The surface we want to cover lies on a DUF7000 domain-containing protein from Enterococcaceae. It is a stretch of strands and loops, bordered by helices, where aromatic side chains mingle with charged ones. Against it sits a minibinder of 65 residues, with two helices facing the target.

Here is the target: MSDNLSQNIKAYQEVVYEKSPVVEAYFELIHFVRKLRTDFTKTTKAYKVGNVSEGYMDFTYFPIFNEELREKKLKYGIVLNHQLMQFELWLMAHNESGKTKYWNQLKNTPWNEEKTEEMKYSVLEAVLEVEPDFNDLDRLSQTIINQCLLEMEAINPYL

And here is the starting binder: MDDEQRIKDIIYDLEDLAYQFSLRLKDIRERVEKNGGKESPQAVILEIRIYYKDFIRHAEDILSR

The predicted pose of the binder on its target:
Amino acid sequence: MSDNLSQNIKAYQEVVYEKSPVVEAYFELIHFVRKLRTDFTKTTKAYKVGNVSEGYMDFTYFPIFNEELREKKLKYGIVLNHQLMQFELWLMAHNESGKTKYWNQLKNTPWNEEKTEEMKYSVLEAVLEVEPDFNDLDRLSQTIINQCLLEMEAINPYL
Amino acid sequence: MDDEQRIKDIIYDLEDLAYQFSLRLKDIRERVEKNGGKESPQAVILEIRIYYKDFIRHAEDILSR
Repeated sequence: MSDNLSQNIKAYQEVVYEKSPVVEAYFELIHFVRKLRTDFTKTTKAYKVGNVSEGYMDFTYFPIFNEELREKKLKYGIVLNHQLMQFELWLMAHNESGKTKYWNQLKNTPWNEEKTEEMKYSVLEAVLEVEPDFNDLDRLSQTIINQCLLEMEAINPYL
Repeated sequence: MDDEQRIKDIIYDLEDLAYQFSLRLKDIRERVEKNGGKESPQAVILEIRIYYKDFIRHAEDILSR
């Protein structure tokens, strides 16, 4: 039960007015992740990508994989974390058995040093861009992709 | 690619999609349990419908390959 429905509705009204920058920003963020997916396919042929999952004001992402990762029942994803406004790289398992297996395999690696328990959606997460600058979308896109490729190169030997 | 491999890839991608959806549901269940029943059922159902619509869209894309 919402304790303050009327207050929450007033907060909602303050952000959903005509030409609201909050509404516009949300749609532009989704569009940017779709651009990022396209730019990724133009930057490298070492991986394939899946379709964008838009999420619901939380995580917008697309999966990244190749034949070796599929054989191991893993995939990466480039993730926009809406709450933190940062881009992240996630390594995800194909099923619960794989998630448990790879968490146990990877929990003592540098990326998991500060994790005290298994994550909800992933077995490993890396930060790609902490404070994205949306004033130059092509540069931001390429920065994220280049960092993603570097992180995957560092992670792959542990898999 | 032969027909058998194509079908295997479709099933694999559907299994992966279903697992990701199940993790969303698990997250929602844990949140609802932690909040002790304070969440509106209508709001939770709406959230689930959003994820379900996304699941259906991706599943249809996989099946159309």

Every structure, and every gain, loss or tie in binding, is a computed estimate rather than a measurement. Substitutions are always in the binder, and each mutant is compared with the parent, the best design so far.

We begin on the first helix with D13→E, where the aspartate forms a salt bridge with target R70. The mutant is predicted to bind more weakly. It has no reliable pose, so we can only suspect that the longer side chain misplaces the charge.

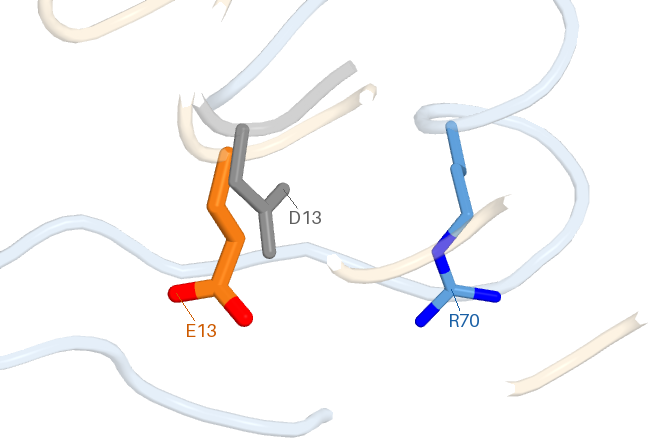
D13→E beside target R70, with the old side chain gray, the new one orange and target residues blue. Dashes in these pictures mark polar contacts in a single prediction; the text goes by what most predictions agree on, which may be fewer bonds.

Next comes D16→S/Y19→L/R24→W. D16 and R24 form salt bridges with target K75 and D58, while Y19 lies against target H94, N95 and E96, hydrogen bonding to E96. Predicted binding is far weaker, and the binder cannot be placed with confidence. Losing so many polar partners at once may be responsible.

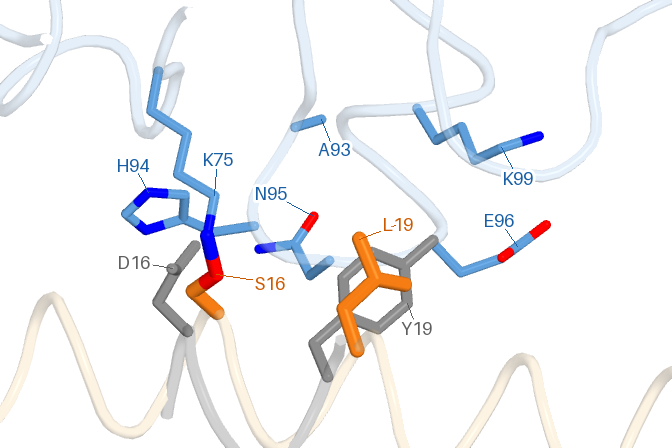
Y19→L and D16→S near target K75, H94 and E96.

Y19→N changes that tyrosine alone, at its seat on target H94 to E96. This mutant is predicted to bind much more weakly, again without a trustworthy pose. Asparagine can hydrogen bond, but probably lacks the ring's reach and packing surface.

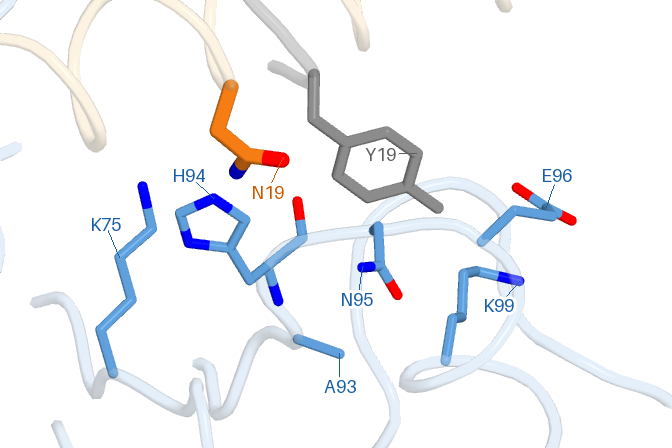
Y19→N near target H94, N95 and E96.

E4→A replaces a first-helix glutamate with no lasting target contact. Predicted binding is essentially unchanged, and the alanine finds no partner either.

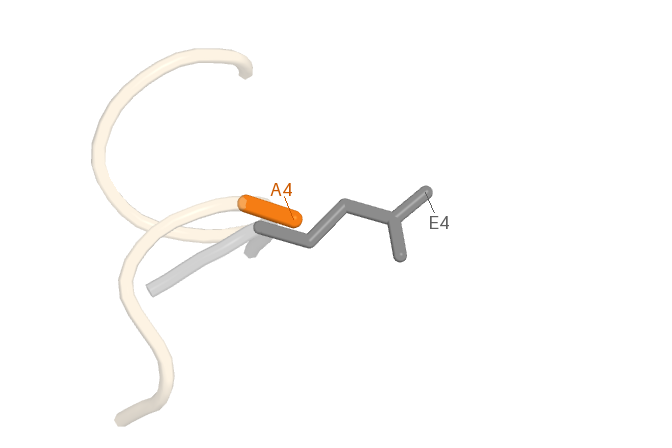
E4→A, with no target residue close enough to draw.

In Y12→P/K38→N, the tyrosine rests on target R70 and H94, and the lysine, in the binder's loop, grazes target M1 and S2. The pair is predicted to bind more weakly. Neither replacement holds a contact, and binder E15 loses its hydrogen bond to target H94. Proline, which removes the ring and tends to distort helices, is the likelier culprit.

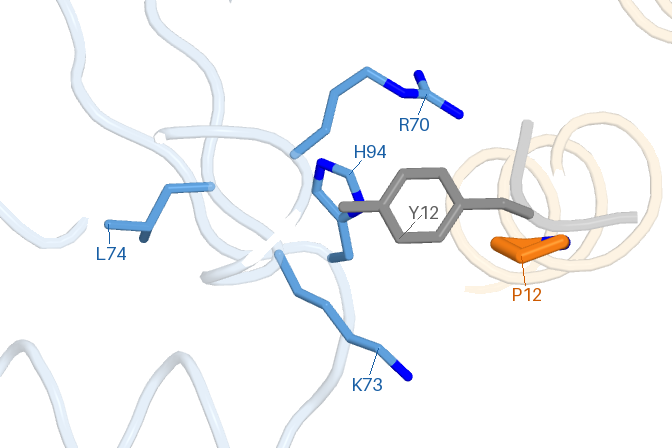
Y12→P near target R70, K73, L74 and H94.

Q20→M changes a first-helix glutamine that only brushes target Y61, K75, M92 and A93. The mutant is predicted to bind more tightly and becomes the parent. Methionine packs against target M92, and a flexible, nonpolar chain presumably suits that greasy spot better than an amide does.

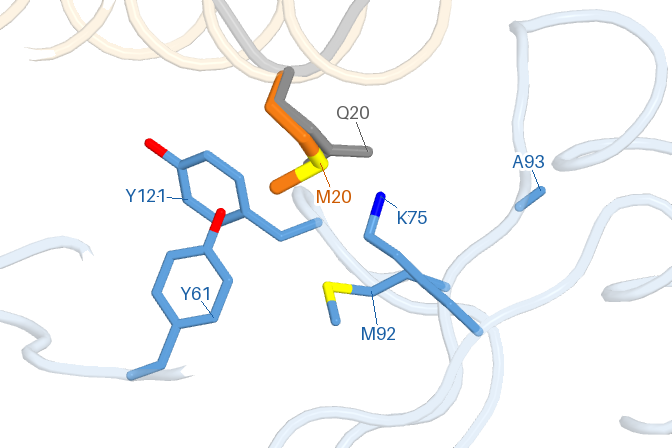
Q20→M near target Y61, K75, M92 and Y121.

D13→L/R24→Y replaces the residues bridging to target R70 and D58; R24 also leans on target Y121. The prediction is much weaker binding. The binder shifts, L13 meets target F65, and Y24 has no stable partner. Binder K8 ends up near target R70, positive against positive, which suggests the lost salt bridges helped position the helix.

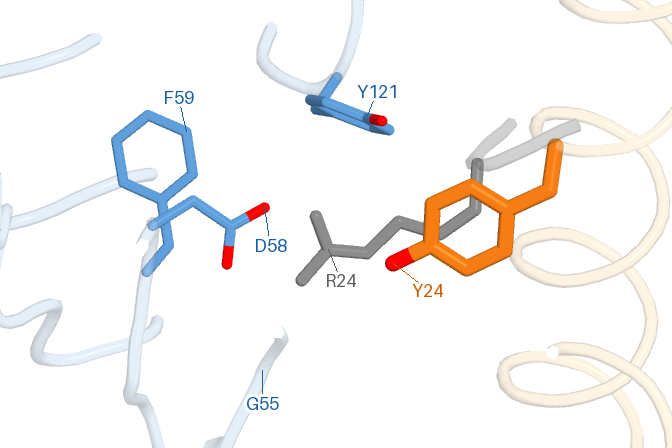
R24→Y near target D58, F59 and Y121.

Now take D16→E/L23→F/R24→E/D54→N. D16 engages target K75 and H94, L23 and R24 lie on target Y121, R24 pairs with target D58, and D54, on the second helix, hydrogen bonds to target S53. This combination is predicted to bind far more weakly, and no dependable pose emerges. An acid facing target D58 could be repelled, though the other substitutions may contribute.

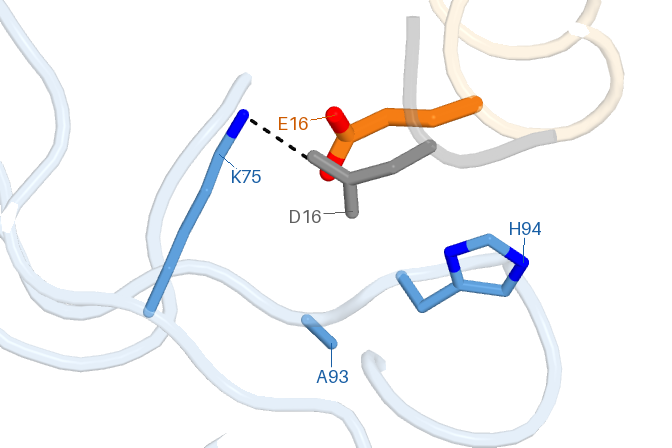
D16→E near target K75, A93 and H94.

D16→E/I50→M/H58→F/D61→N alters the same partner of target K75 and H94, along with the second helix. There I50 packs on target Y56, H58 meets target N51 and the V52 backbone, and D61 hydrogen bonds to target N51. Weaker binding is predicted. E16 keeps the salt bridge, and M50 and F58 both pack, but the original hydrogen bonds at 16, 58 and 61 disappear, as does M20's contact with target M92. The new packing apparently fails to compensate.

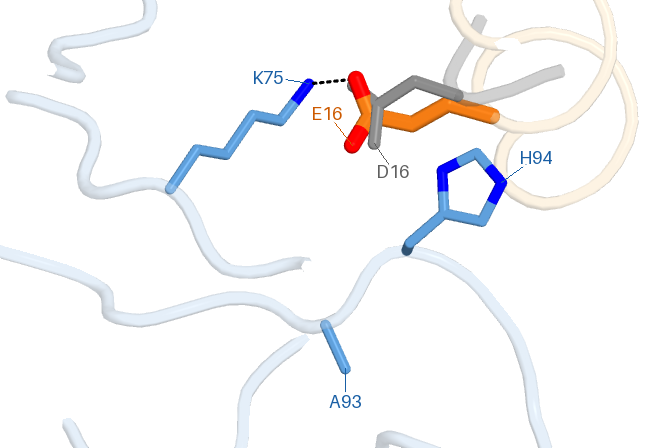
D16→E beside target K75, A93 and H94.

D16→L, on its own, removes the charge paired with target K75 and the side chain's hydrogen bond to target H94. It is predicted to bind more weakly. Leucine fits against target K75, M92 and H94, but binder D13 and E15 also lose their links to target R70 and H94. In this parent, the polar losses seem to outweigh the fit.

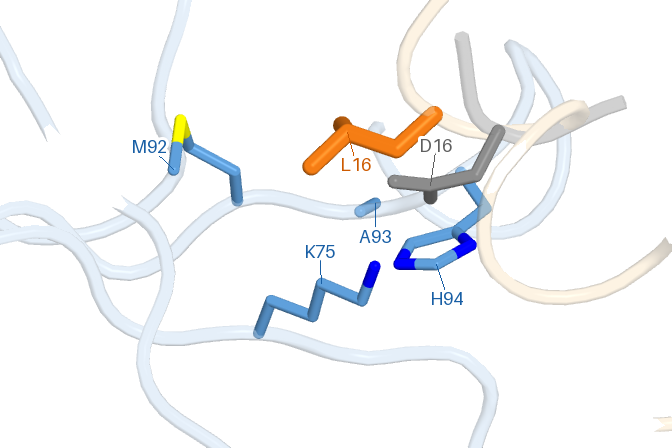
D16→L near target K75, M92 and H94.

D16→L/D27→S/I50→T also takes away D27's salt bridge to target K120 and hydrogen bond to target Y121, and shrinks the residue on target Y56. Here the mutant is predicted to bind far more weakly. No convincing pose is found; perhaps too many attachment points loosen together.

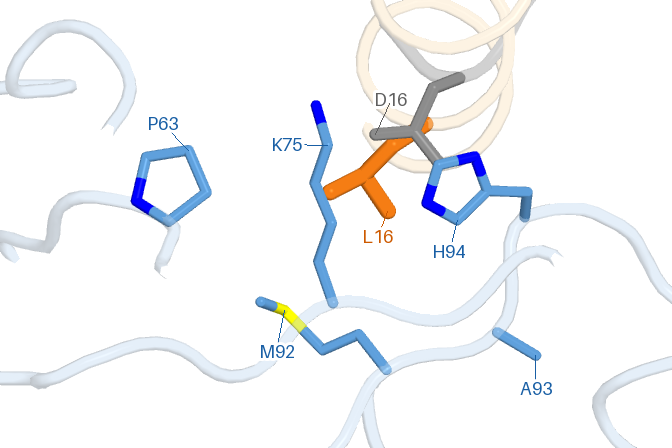
D16→L near target P63, K75, M92 and H94.

Q5→E/D27→S/I50→T/H58→N changes a residue without a steady partner, plus those touching target K120, Y56 and V52. It is predicted to bind about as well as the parent. S27 hydrogen bonds to target K120, T50 still packs on target Y56, and N58 only skims its loop. So the serine and threonine appear tolerable here, with D16 in place.

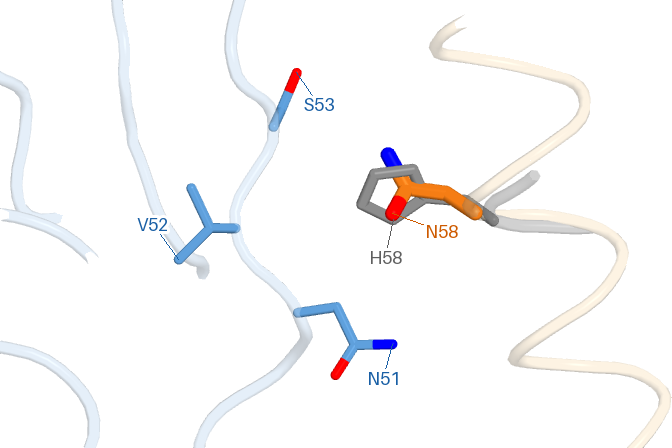
H58→N near target N51, V52 and S53.

Consider D16→L/D27→W/K38→R/H58→N. The aspartates pair with target K75 and K120, K38 has no steady partner, and H58 contacts target N51 and V52. This mutant is predicted to bind more tightly, and all its substitutions pass into the new parent. L16 packs on target K75, M92 and H94, while W27 covers target K120 and Y121 and hydrogen bonds to the K120 backbone. R38 reaches target M1, and N58 bonds to target S53. The tryptophan's broad face may help, but no substitution can take sole credit. Remember that D16→L alone was unfavorable: context matters.

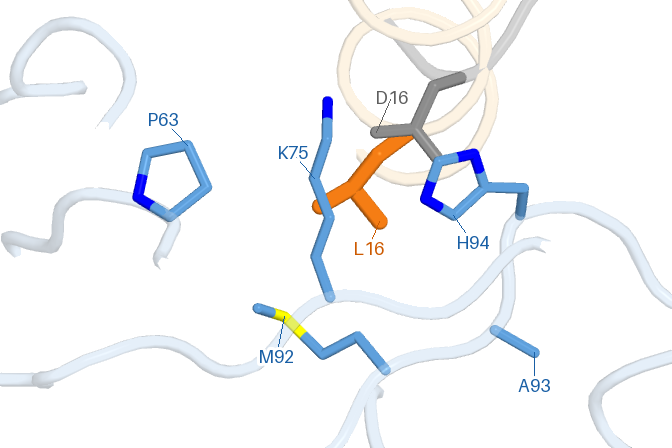
D16→L among target P63, K75, M92 and H94.

E47→V changes a second-helix residue that makes no persistent contact. Predicted binding stays about level. Valine makes none either, and the hydrogen bond to target S53 simply passes from binder N58 to D54.

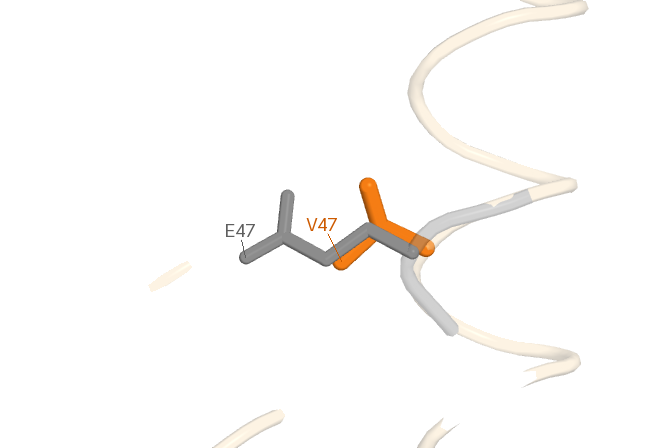
E47→V, with no target residue near enough to show.

L23→M swaps the leucine resting on target Y121. The mutant is predicted to bind more weakly, although methionine keeps that contact and adds target K99. The contacts do not explain this result.

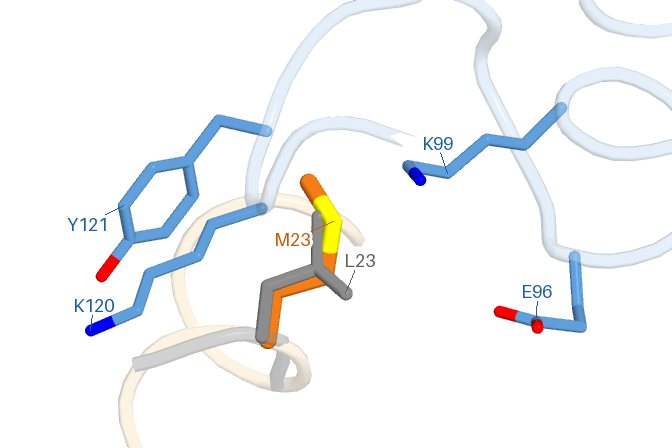
L23→M near target E96, K99, K120 and Y121.

In Y19→L/R38→K/S40→L/Y51→S, Y19 spans target A93 to E96 and K99, R38 and S40 sit by target M1, and Y51 packs on target Y56. Much weaker binding is predicted. L19 keeps only target H94 and N95, K38 and S51 lose hold, and L40 finds target L5. Losing the tyrosines probably matters most, consistent with the earlier result for Y19→N.

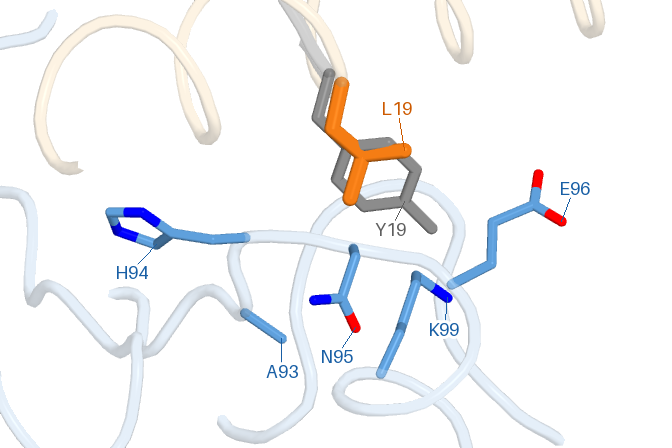
Y19→L near target A93, H94, N95, E96 and K99.

K8→A/L46→F/E47→V replaces a lysine that just reaches target R70, and two second-helix residues without steady partners. The trio is predicted to bind more tightly and becomes the parent. F46 and V47 both pack on target Y56, while A8 removes a positive charge near target R70. Either effect could help; since E47→V alone was neutral, the gain seems to need at least one of its companions.

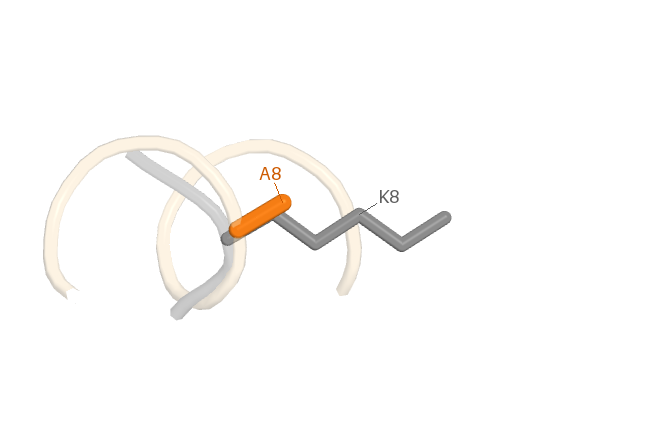
K8→A, with no target residue within drawing distance.

R38→K/Y51→L changes the arginine on target M1 and the tyrosine now hydrogen bonding to target D58. Binding is predicted to be much the same. K38 lets go, L51 settles on target G55, binder M20 reaches target W90, and binder R24 bonds to the target F59 backbone. Gains and losses may cancel.

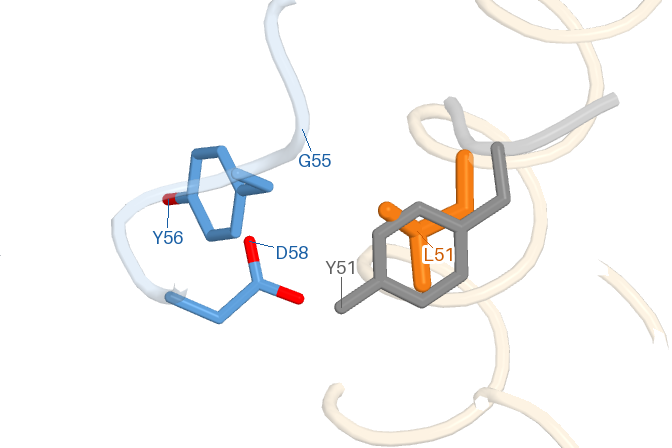
Y51→L near target G55, Y56 and D58.

Y51→L/D61→A replaces the side chains hydrogen bonding to target D58 and N51. The mutant is predicted to bind more tightly, and we keep both substitutions. L51 again packs on target G55, with the same gains for M20 and R24, while A61 hardly meets target N51. Keeping R38 or shedding the charge at 61 could explain the difference from the previous mutant; neither is isolated.

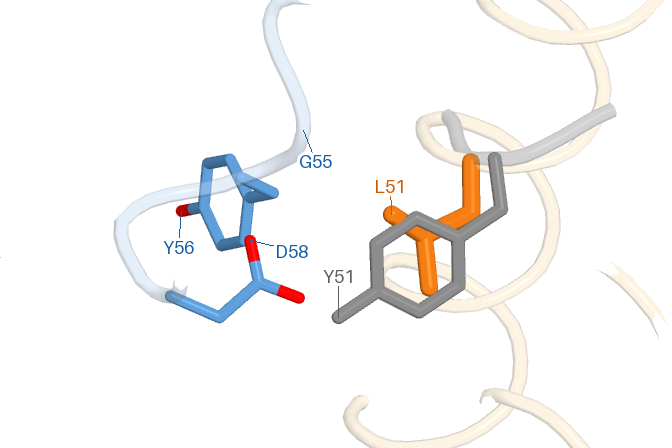
Y51→L beside target G55, Y56 and D58.

That is the best design overall, with a confidently modelled interface, and it is predicted to bind far more tightly than the start. It carries K8→A/D16→L/Q20→M/D27→W/K38→R/L46→F/E47→V/Y51→L/H58→N/D61→A.

Its sequence is: MDDEQRIADIIYDLELLAYMFSLRLKWIRERVEKNGGRESPQAVIFVIRILYKDFIRNAEAILSR

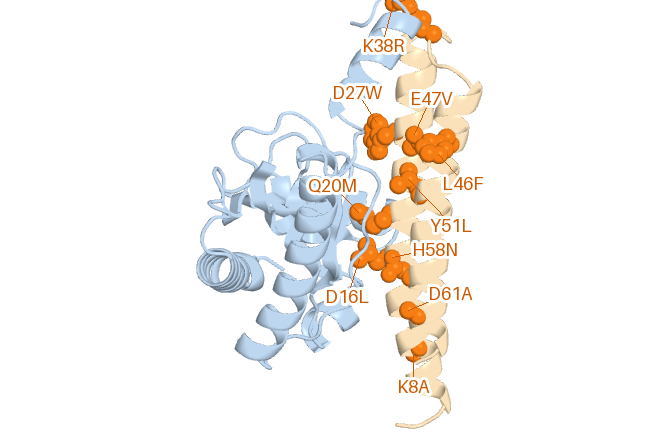
The final complex, with the target pale blue, the binder pale orange and side chains that differ from the start as orange spheres.

So what does this target want? The predictions favor a first helix with tyrosine at 19 against target H94 to E96, and methionine at 20 among target F59, Y61, W90, M92 and Y121. These are the best-supported choices, along with leucine at 23 on target Y121. Around them, the favored design keeps tyrosine at 12 by target H94, aspartates at 9 and 13 for target R70 and K75, and arginine at 24 for target D58. Leucine at 16 and tryptophan at 27 are favored only as part of a combination.

On the second helix, the predictions favor nonpolar side chains at 47, 50 and 51 against target G55 and Y56, with polar ones at 54 and 58 along target V52 to E54. They argue against shrinking Y19, lengthening D13, putting methionine at 23 and, less directly, replacing R24 or placing proline at 12. An extra contact alone does not guarantee tighter predicted binding.